# A minibinder at the surface of an acetyltransferase

## The starting interface

Our starting design is a helical minibinder of 90 residues, which lays its first two helices and the loop between them against a GCN5-related N-acetyltransferase from Blastochloris, or possibly one domain of it. Every structure and binding outcome here is computed, and nothing has been measured.

The target sequence: MSNANPITLRPLAPGDLAQIEALWVAGWQATMPDIDFAQRLPWFREHMASLMRDDYAVTCAVDAADRVVGFTAVSESQGHLAQIAVHPDQWGSEAADLLIVAAQHCAGQLTLDVNQENPRAVRFYEKHGFRRLRADVNSASGRPTWWYGWP

The starting binder: SEEEREEEVEREARELAREIRRENRAFVEYAMELQMTLKEFLEALRELREELRERFEEFEEELYEKHGPESLEILREFMEKHGFRFLFRR

In silico complex, binder last:
Amino acid sequence: MSNANPITLRPLAPGDLAQIEALWVAGWQATMPDIDFAQRLPWFREHMASLMRDDYAVTCAVDAADRVVGFTAVSESQGHLAQIAVHPDQWGSEAADLLIVAAQHCAGQLTLDVNQENPRAVRFYEKHGFRRLRADVNSASGRPTWWYGWP
Amino acid sequence: SEEEREEEVEREARELAREIRRENRAFVEYAMELQMTLKEFLEALRELREELRERFEEFEEELYEKHGPESLEILREFMEKHGFRFLFRR
Repeated sequence: MSNANPITLRPLAPGDLAQIEALWVAGWQATMPDIDFAQRLPWFREHMASLMRDDYAVTCAVDAADRVVGFTAVSESQGHLAQIAVHPDQWGSEAADLLIVAAQHCAGQLTLDVNQENPRAVRFYEKHGFRRLRADVNSASGRPTWWYGWP
Repeated sequence: SEEEREEEVEREARELAREIRRENRAFVEYAMELQMTLKEFLEALRELREELRERFEEFEEELYEKHGPESLEILREFMEKHGFRFLFRR
């Protein structure tokens, strides 16, 4: 008798976007509970559509019931990780680890930026062998970022 | 000339890098098709990397025979610059 609750990966399927939107809202609500992230969904929808138009592939992490519990958006041609998110109920599970390792191996090289104010994400990337390259700023918000690269 | 050797070695190295990237992508697609868990993925990845190291050693021998010993340093510098240091064993 198996006690495993496996997390596995598959490509984005029709209908997954609604679950991705829900987990994006859930994650940010858990991170910043004073902000109504559901109100930000139109921006997020356009952001994801833009990424997919720009040669980003979306990979989903799913549980045994085929529910989407996380995703990445990666451009292999640019070597860029634009999005990685995991439903808060799966923080600490294997979901984020599987997503990032598959993205790394598939792309062969990855860069990303991350807010300096997000030390949990910084530790996660460093755990997976990303190295800090330089400081930068988000041109739209002016907030400080780190640029990271792998390997 | 030394410059001609370097250009030819880099051309051959670039072709190998493309081959390795194709194999890595195919591996990830295969892992998704088989619904591998993290543990299964990492175990299979370790085996793939050992196969790639063996292929790299064979490539080093072929390059040495074709272009001489100086080609190996050119090759290693190219591969390291492009993220393939995991191939090096000595």

On binder helix 2, L38 rests against target E94, D97 and L98, F41 against L98, V101 and A102, and L45 against H105. Binder helix 1 converges on that same histidine: N24 hydrogen-bonds to it, F27 leans on it, and V28 touches both it and C106. Nearby, binder R25 forms a salt bridge with target E76. Binder M32 lies across target L9, R10 and P11, and Q35, in the loop, meets target T8.

All mutations are in the binder, and each trial builds on the best design so far and is compared with it.

## The loop and the helices beside it

Trial 1 is Q35A+L38I+L45P, and predicted binding is much weaker. The variant has no reliable placement on the target, so we must reason from the old contacts. Alanine shortens the side chain that meets target T8, isoleucine reshapes the one against E94, D97 and L98, and proline puts a helix breaker opposite H105. Any of these could be responsible.

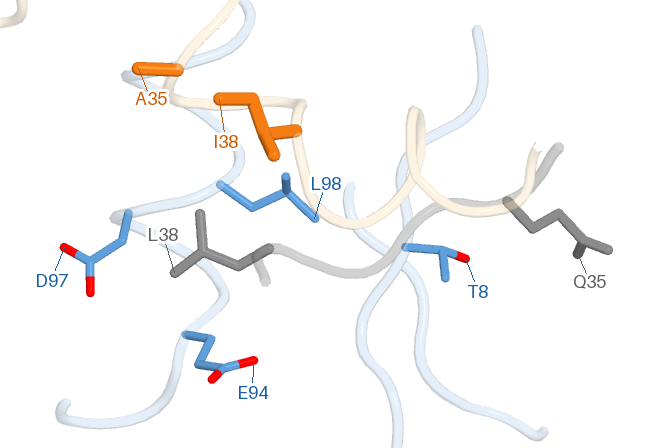
L38I and Q35A overlaid on the earlier pose near target T8, E94, D97 and L98, with old side chains gray, new ones orange and target residues blue. In every panel, a dashed line is a polar contact in that particular model; the text counts only contacts that most of the models share.

Trial 2, M36F+R49A, is predicted to be strongly deleterious. Binder M36 only grazes target I7, T8 and L98 from the loop, and R49 on helix 2 makes no lasting contact, yet the mutant has no convincing pose. Such thin contacts do not explain the loss.

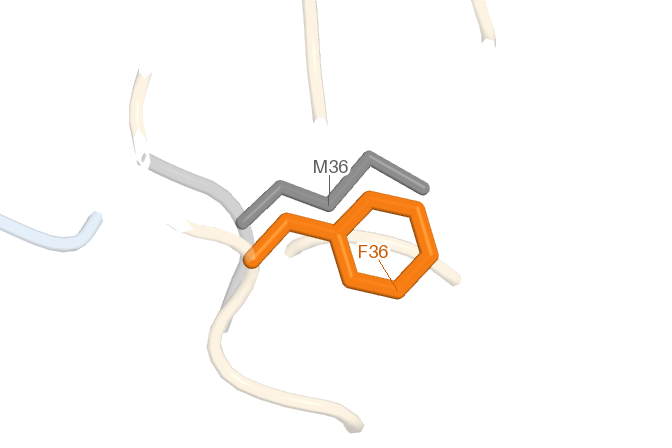
M36F, with no target residue close enough to draw.

In trial 3 we have T37Q alone, and predicted affinity is far lower. Binder T37 just brushes target P6 and I7, and with glutamine the pose becomes uncertain. Threonine just ahead of a helix often caps it, so the cause may lie in the binder's local shape. The contacts themselves offer little explanation.

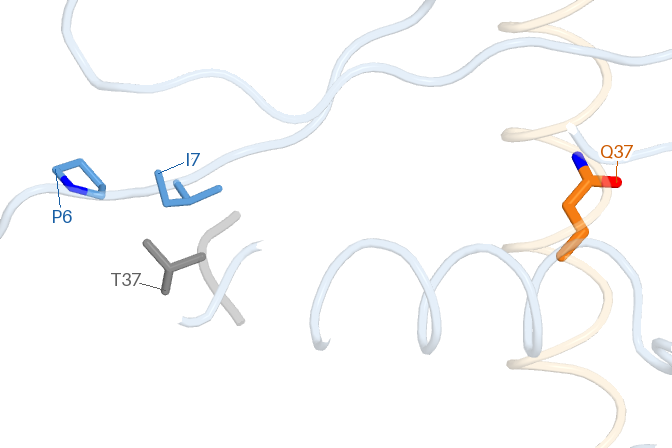
T37Q overlaid on the earlier pose, beside target P6 and I7.

Trial 4 combines M36R+L38F+L42F and is predicted to bind much worse. It adds a charge near target I7, T8 and L98, an aromatic ring against E94, D97 and L98, and another ring where binder L42 skims V101. No dependable complex emerges. Crowding along the target helix is plausible, though so is a poorly placed charge.

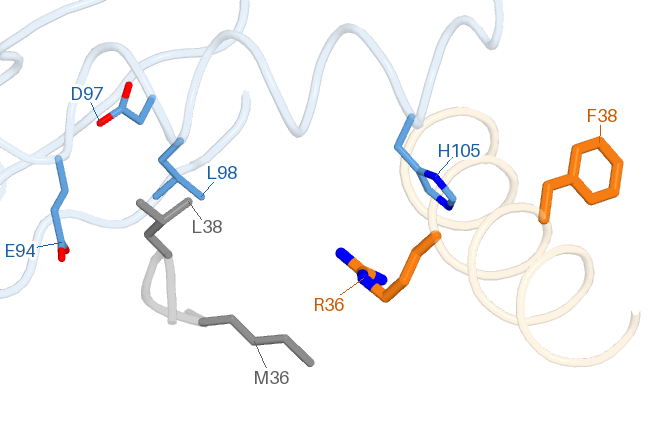
L38F and M36R overlaid on the earlier pose, with target E94, D97, L98 and H105.

With F27Y+M32F+T37S, trial 5, predicted binding is far weaker. Tyrosine adds a hydroxyl to the ring beside target H105, phenylalanine replaces the pliable methionine over L9, R10 and P11, and serine removes a methyl group near P6 and I7. These look like mild changes, but together they leave the pose unresolved.

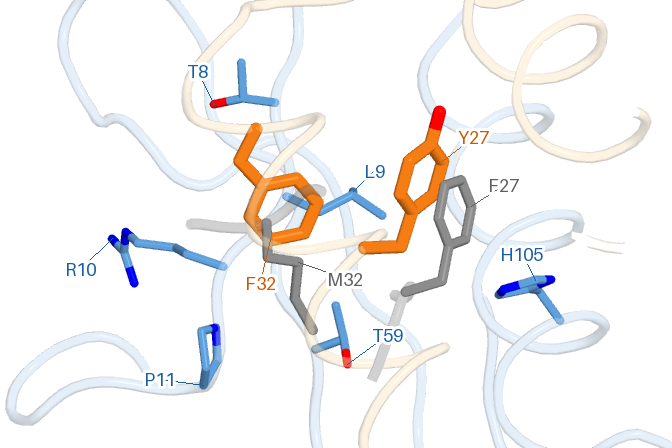
M32F and F27Y among target T8, L9, R10, P11, T59 and H105.

## Around target H105 and the nearby strand

Trial 6 pairs Q35Y+L45N, with much lower predicted affinity. A ring replaces the glutamine at target T8, and a polar amide replaces the leucine against H105. Asparagine offers less nonpolar surface and suits helices poorly, but with no trustworthy pose and two mutations, we cannot single it out.

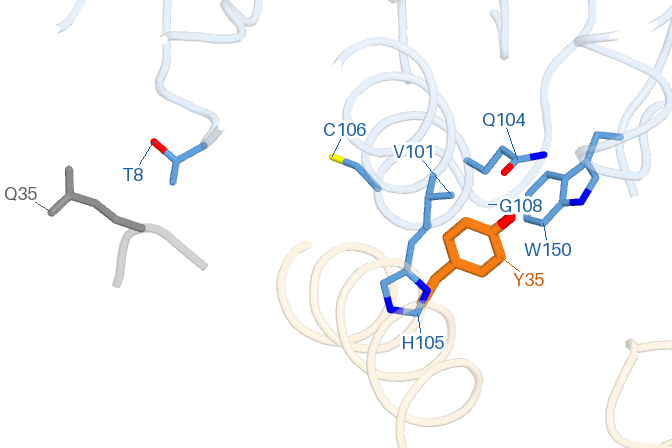
Q35Y overlaid on the earlier pose, in a view including target T8, V101, H105 and C106.

For trial 7, R21V+R25S, the prediction is strongly deleterious. On binder helix 1, R21 lightly touches target Q109, while R25 pairs with E76. Serine has neither the reach nor the charge for that salt bridge, which may be why the variant finds no clear position, although R21V could contribute.

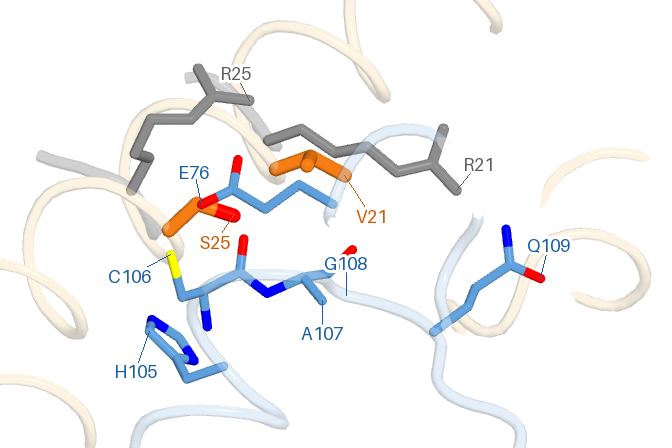
R25S and R21V overlaid on the earlier pose, near target E76, H105, C106 and Q109.

Trial 8 brings L45A+P69E, and the design is predicted to bind far worse, without a settled pose. Alanine is comfortable in a helix but covers much less of target H105 than leucine does. Binder P69, on helix 3, has no regular target contact, so the lost leucine is the more direct suspect, though this pair does not isolate it.

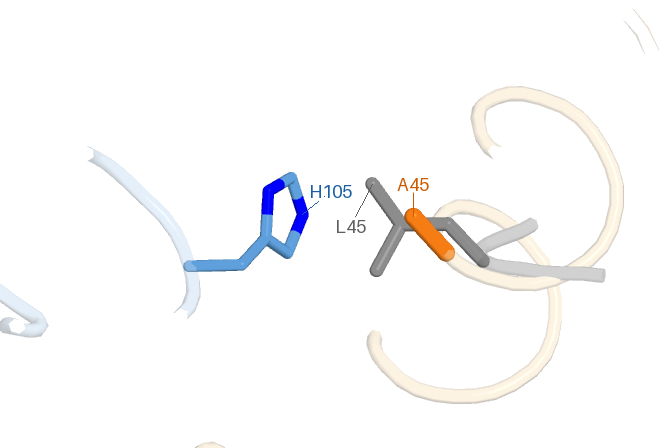
L45A opposite target H105.

In trial 9, M36F+L42F, predicted affinity is again much lower. Both original residues are peripheral, with binder M36 near target I7, T8 and L98, and L42 near V101. With rings in their place, the complex cannot be modelled reliably. A light contact may not mean there is room to grow.

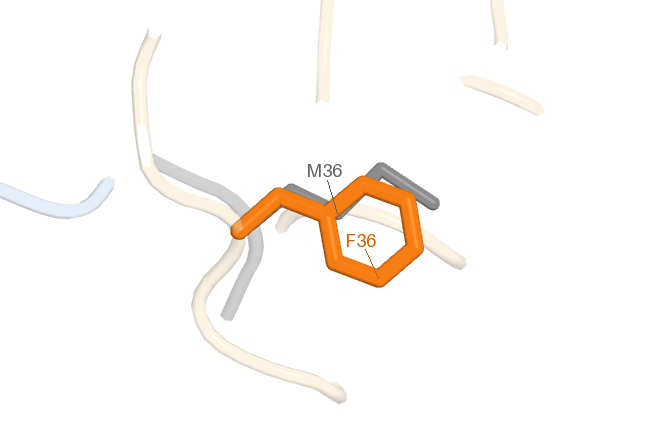
M36F, shown without target residues because none lies close enough.

Trial 10 takes Q35Y by itself, and predicted binding is much weaker. The glutamine's contact with target T8 gives way to an uncertain pose, perhaps because a rigid ring fits here less easily than a flexible polar chain. Since this mutation suffices for a large loss, trial 6 tells us little about L45N.

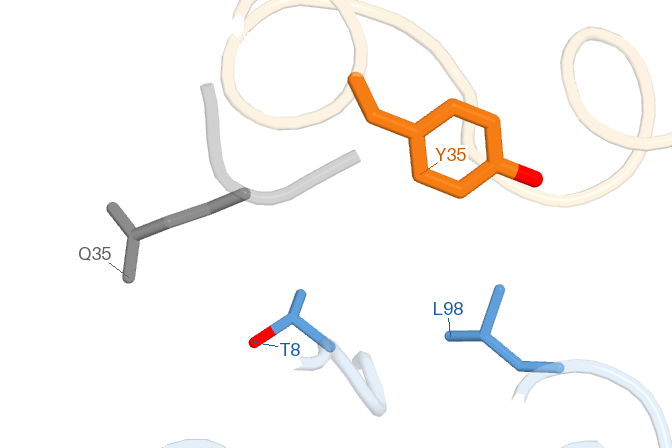
Q35Y overlaid on the earlier pose, with target T8 and L98.

## The face of the target helix

Trial 11, T37V+L38F+F41W, is predicted to be highly deleterious, and no credible pose remains. Valine removes the hydroxyl of binder T37, while the other mutations enlarge the side chains lying along target E94, D97, L98, V101 and A102. The extra bulk may hold the two helices apart, but the loop change could matter too.

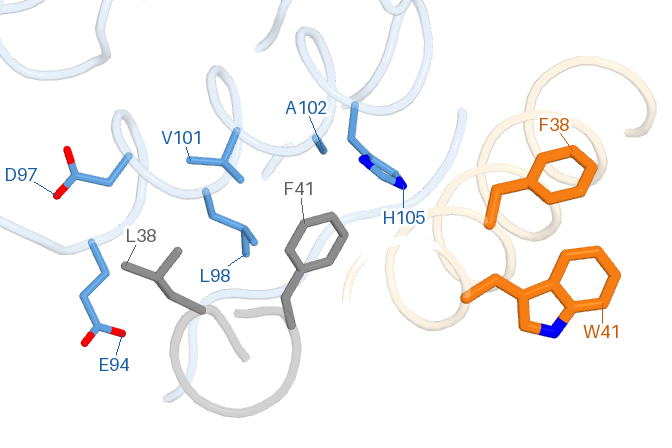
L38F and F41W overlaid on the earlier pose, along target E94, D97, L98, V101, A102 and H105.

Trial 12 makes R25G+F27E+F41D, and predicted affinity is far lower. Glycine gives up the salt bridge to target E76, glutamate replaces the ring beside H105, and aspartate faces the nonpolar L98, V101 and A102. Burying a charge there would be costly, one of several plausible reasons the pose is lost. With such varied mutations all unsettling it, the starting interface may also simply be marginal.

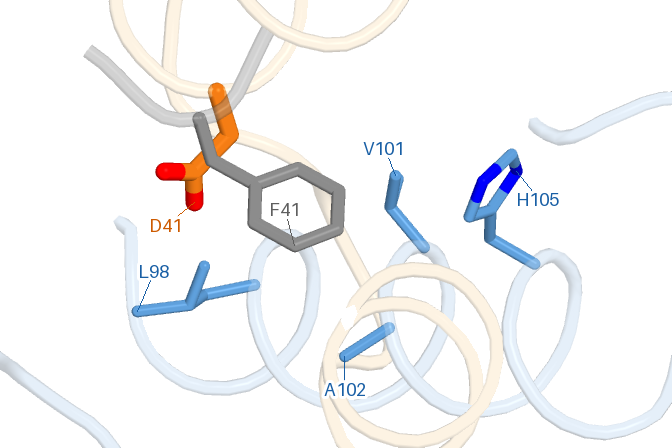
F41D overlaid on the earlier pose, facing target L98, V101, A102 and H105.

## The outer surface and the rim

Trial 13 is E2P+E50K, and it is predicted to be beneficial. Neither position, on binder helices 1 and 2, keeps contact with the target before or after, so contacts do not explain the gain. Proline is often tolerated at the start of a helix, and the pair makes an acidic binder less negative, but either connection is conjecture. Both mutations carry forward in the best design so far.

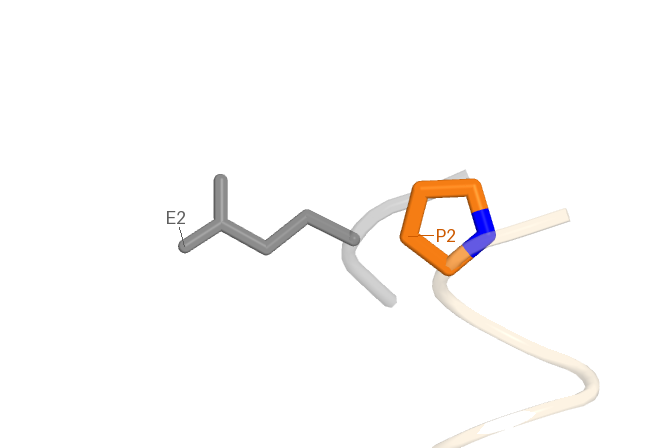
E2P, with no target residue near enough to appear.

Trial 14 adds Q35R, and predicted binding is stronger. Arginine keeps the glutamine's contact with target T8 and adds a salt bridge to D66. It is large, but unlike tyrosine it is flexible and ends in a positive charge, which probably lets it lie along the strand and reach the acid. This becomes the best design so far.

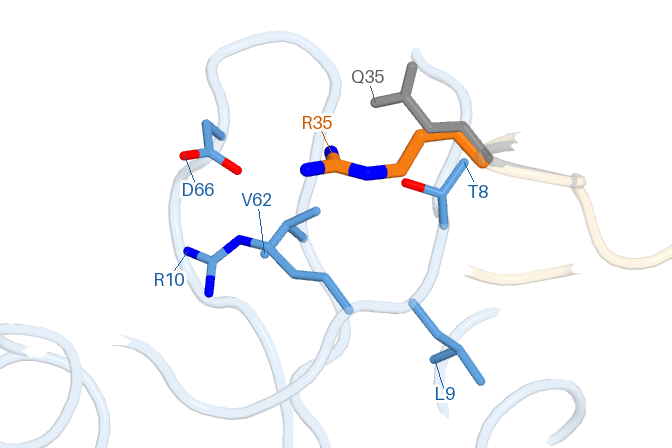
Q35R among target T8, L9, R10, V62 and D66.

Trial 15, R35D+L42Y+R49Q, is predicted to bind much worse, and its placement is uncertain. Aspartate is shorter than the arginine along target T8 and would repel D66 rather than pair with it. Meanwhile, tyrosine adds bulk near V101, and glutamine replaces binder R49, which now grazes H105. The charge reversal is a reasonable suspect but is not isolated. We keep the trial 14 design.

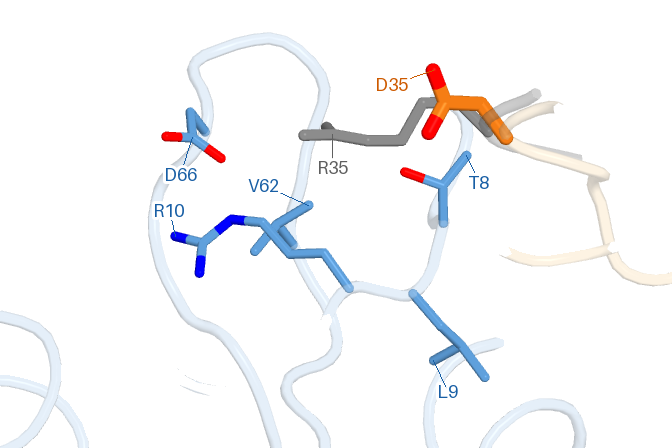
R35D among target T8, L9, R10, V62 and D66.

With E62K+H82N+F86Y in trial 16, predicted affinity is higher. On binder helix 3, H82 has a faint contact with target Q109 that asparagine does not retain. Position 62 on helix 2 and position 86 in a loop have no persistent target contact in either form. No new contact at these positions accounts for the gain, and all three mutations pass together into the best design so far.

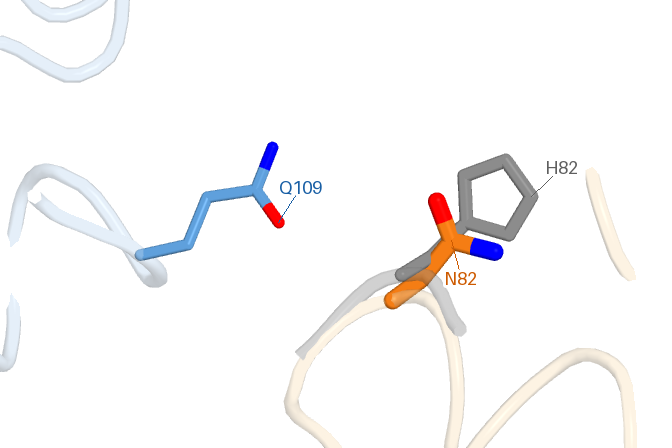
H82N, shown with target Q109.

Trial 17, H67Y, is predicted to be neutral. Neither histidine nor tyrosine at this spot on binder helix 2 engages the target, which is consistent with so little change. The mutation is not kept.

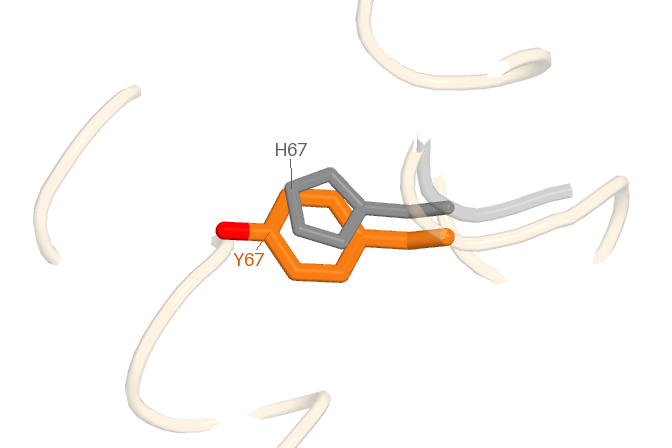
H67Y, with no target residue within drawing range.

## The interface as a whole

The best design overall comes from trial 16 and carries E2P+Q35R+E50K+E62K+H82N+F86Y. It is predicted to bind far better than the start, with a confidently modelled interface.

Its sequence: SPEEREEEVEREARELAREIRRENRAFVEYAMELRMTLKEFLEALRELRKELRERFEEFEEKLYEKHGPESLEILREFMEKNGFRYLFRR

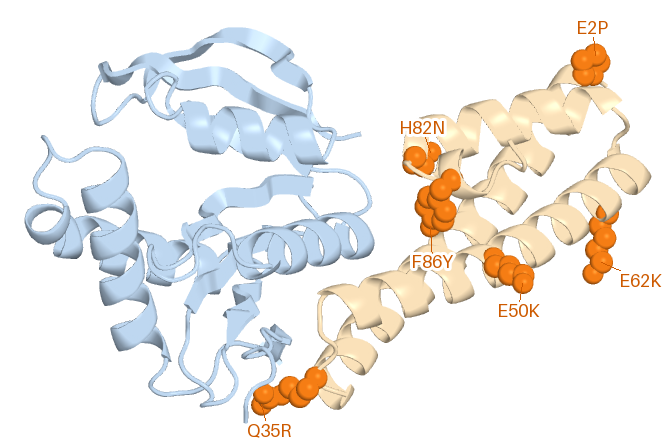
The final complex, with the target pale blue, the binder pale orange and side chains that differ from the start as orange spheres.

What does this target want? The predictions favor keeping the original nonpolar core: binder L38 and F41 along the target helix around L98, M32 across L9, R10 and P11, and V28 against C106. They also favor surrounding target H105 with binder F27, L45 and a hydrogen bond from N24, while R25 pairs with E76 and touches C106. Much of this support comes from combined mutations, and N24 and V28 are never varied.

At binder position 35, the predictions favor a long, flexible, positive side chain against target T8. Its charge partner is less certain: in the final model, R35 no longer shows the D66 salt bridge and sits close to the like charge of target R10. The other predicted gains come from grouped mutations off the main interface, and both groups include a glutamate-to-lysine change whose own effect is unknown.

The clearest things to avoid are tyrosine at binder position 35 and glutamine at 37, each predicted to be strongly deleterious alone in the starting design. More tentatively, the predictions disfavor larger rings at binder positions 32, 36, 38, 41 and 42, acids at 27, 35 and 41, and giving up R25 or L45.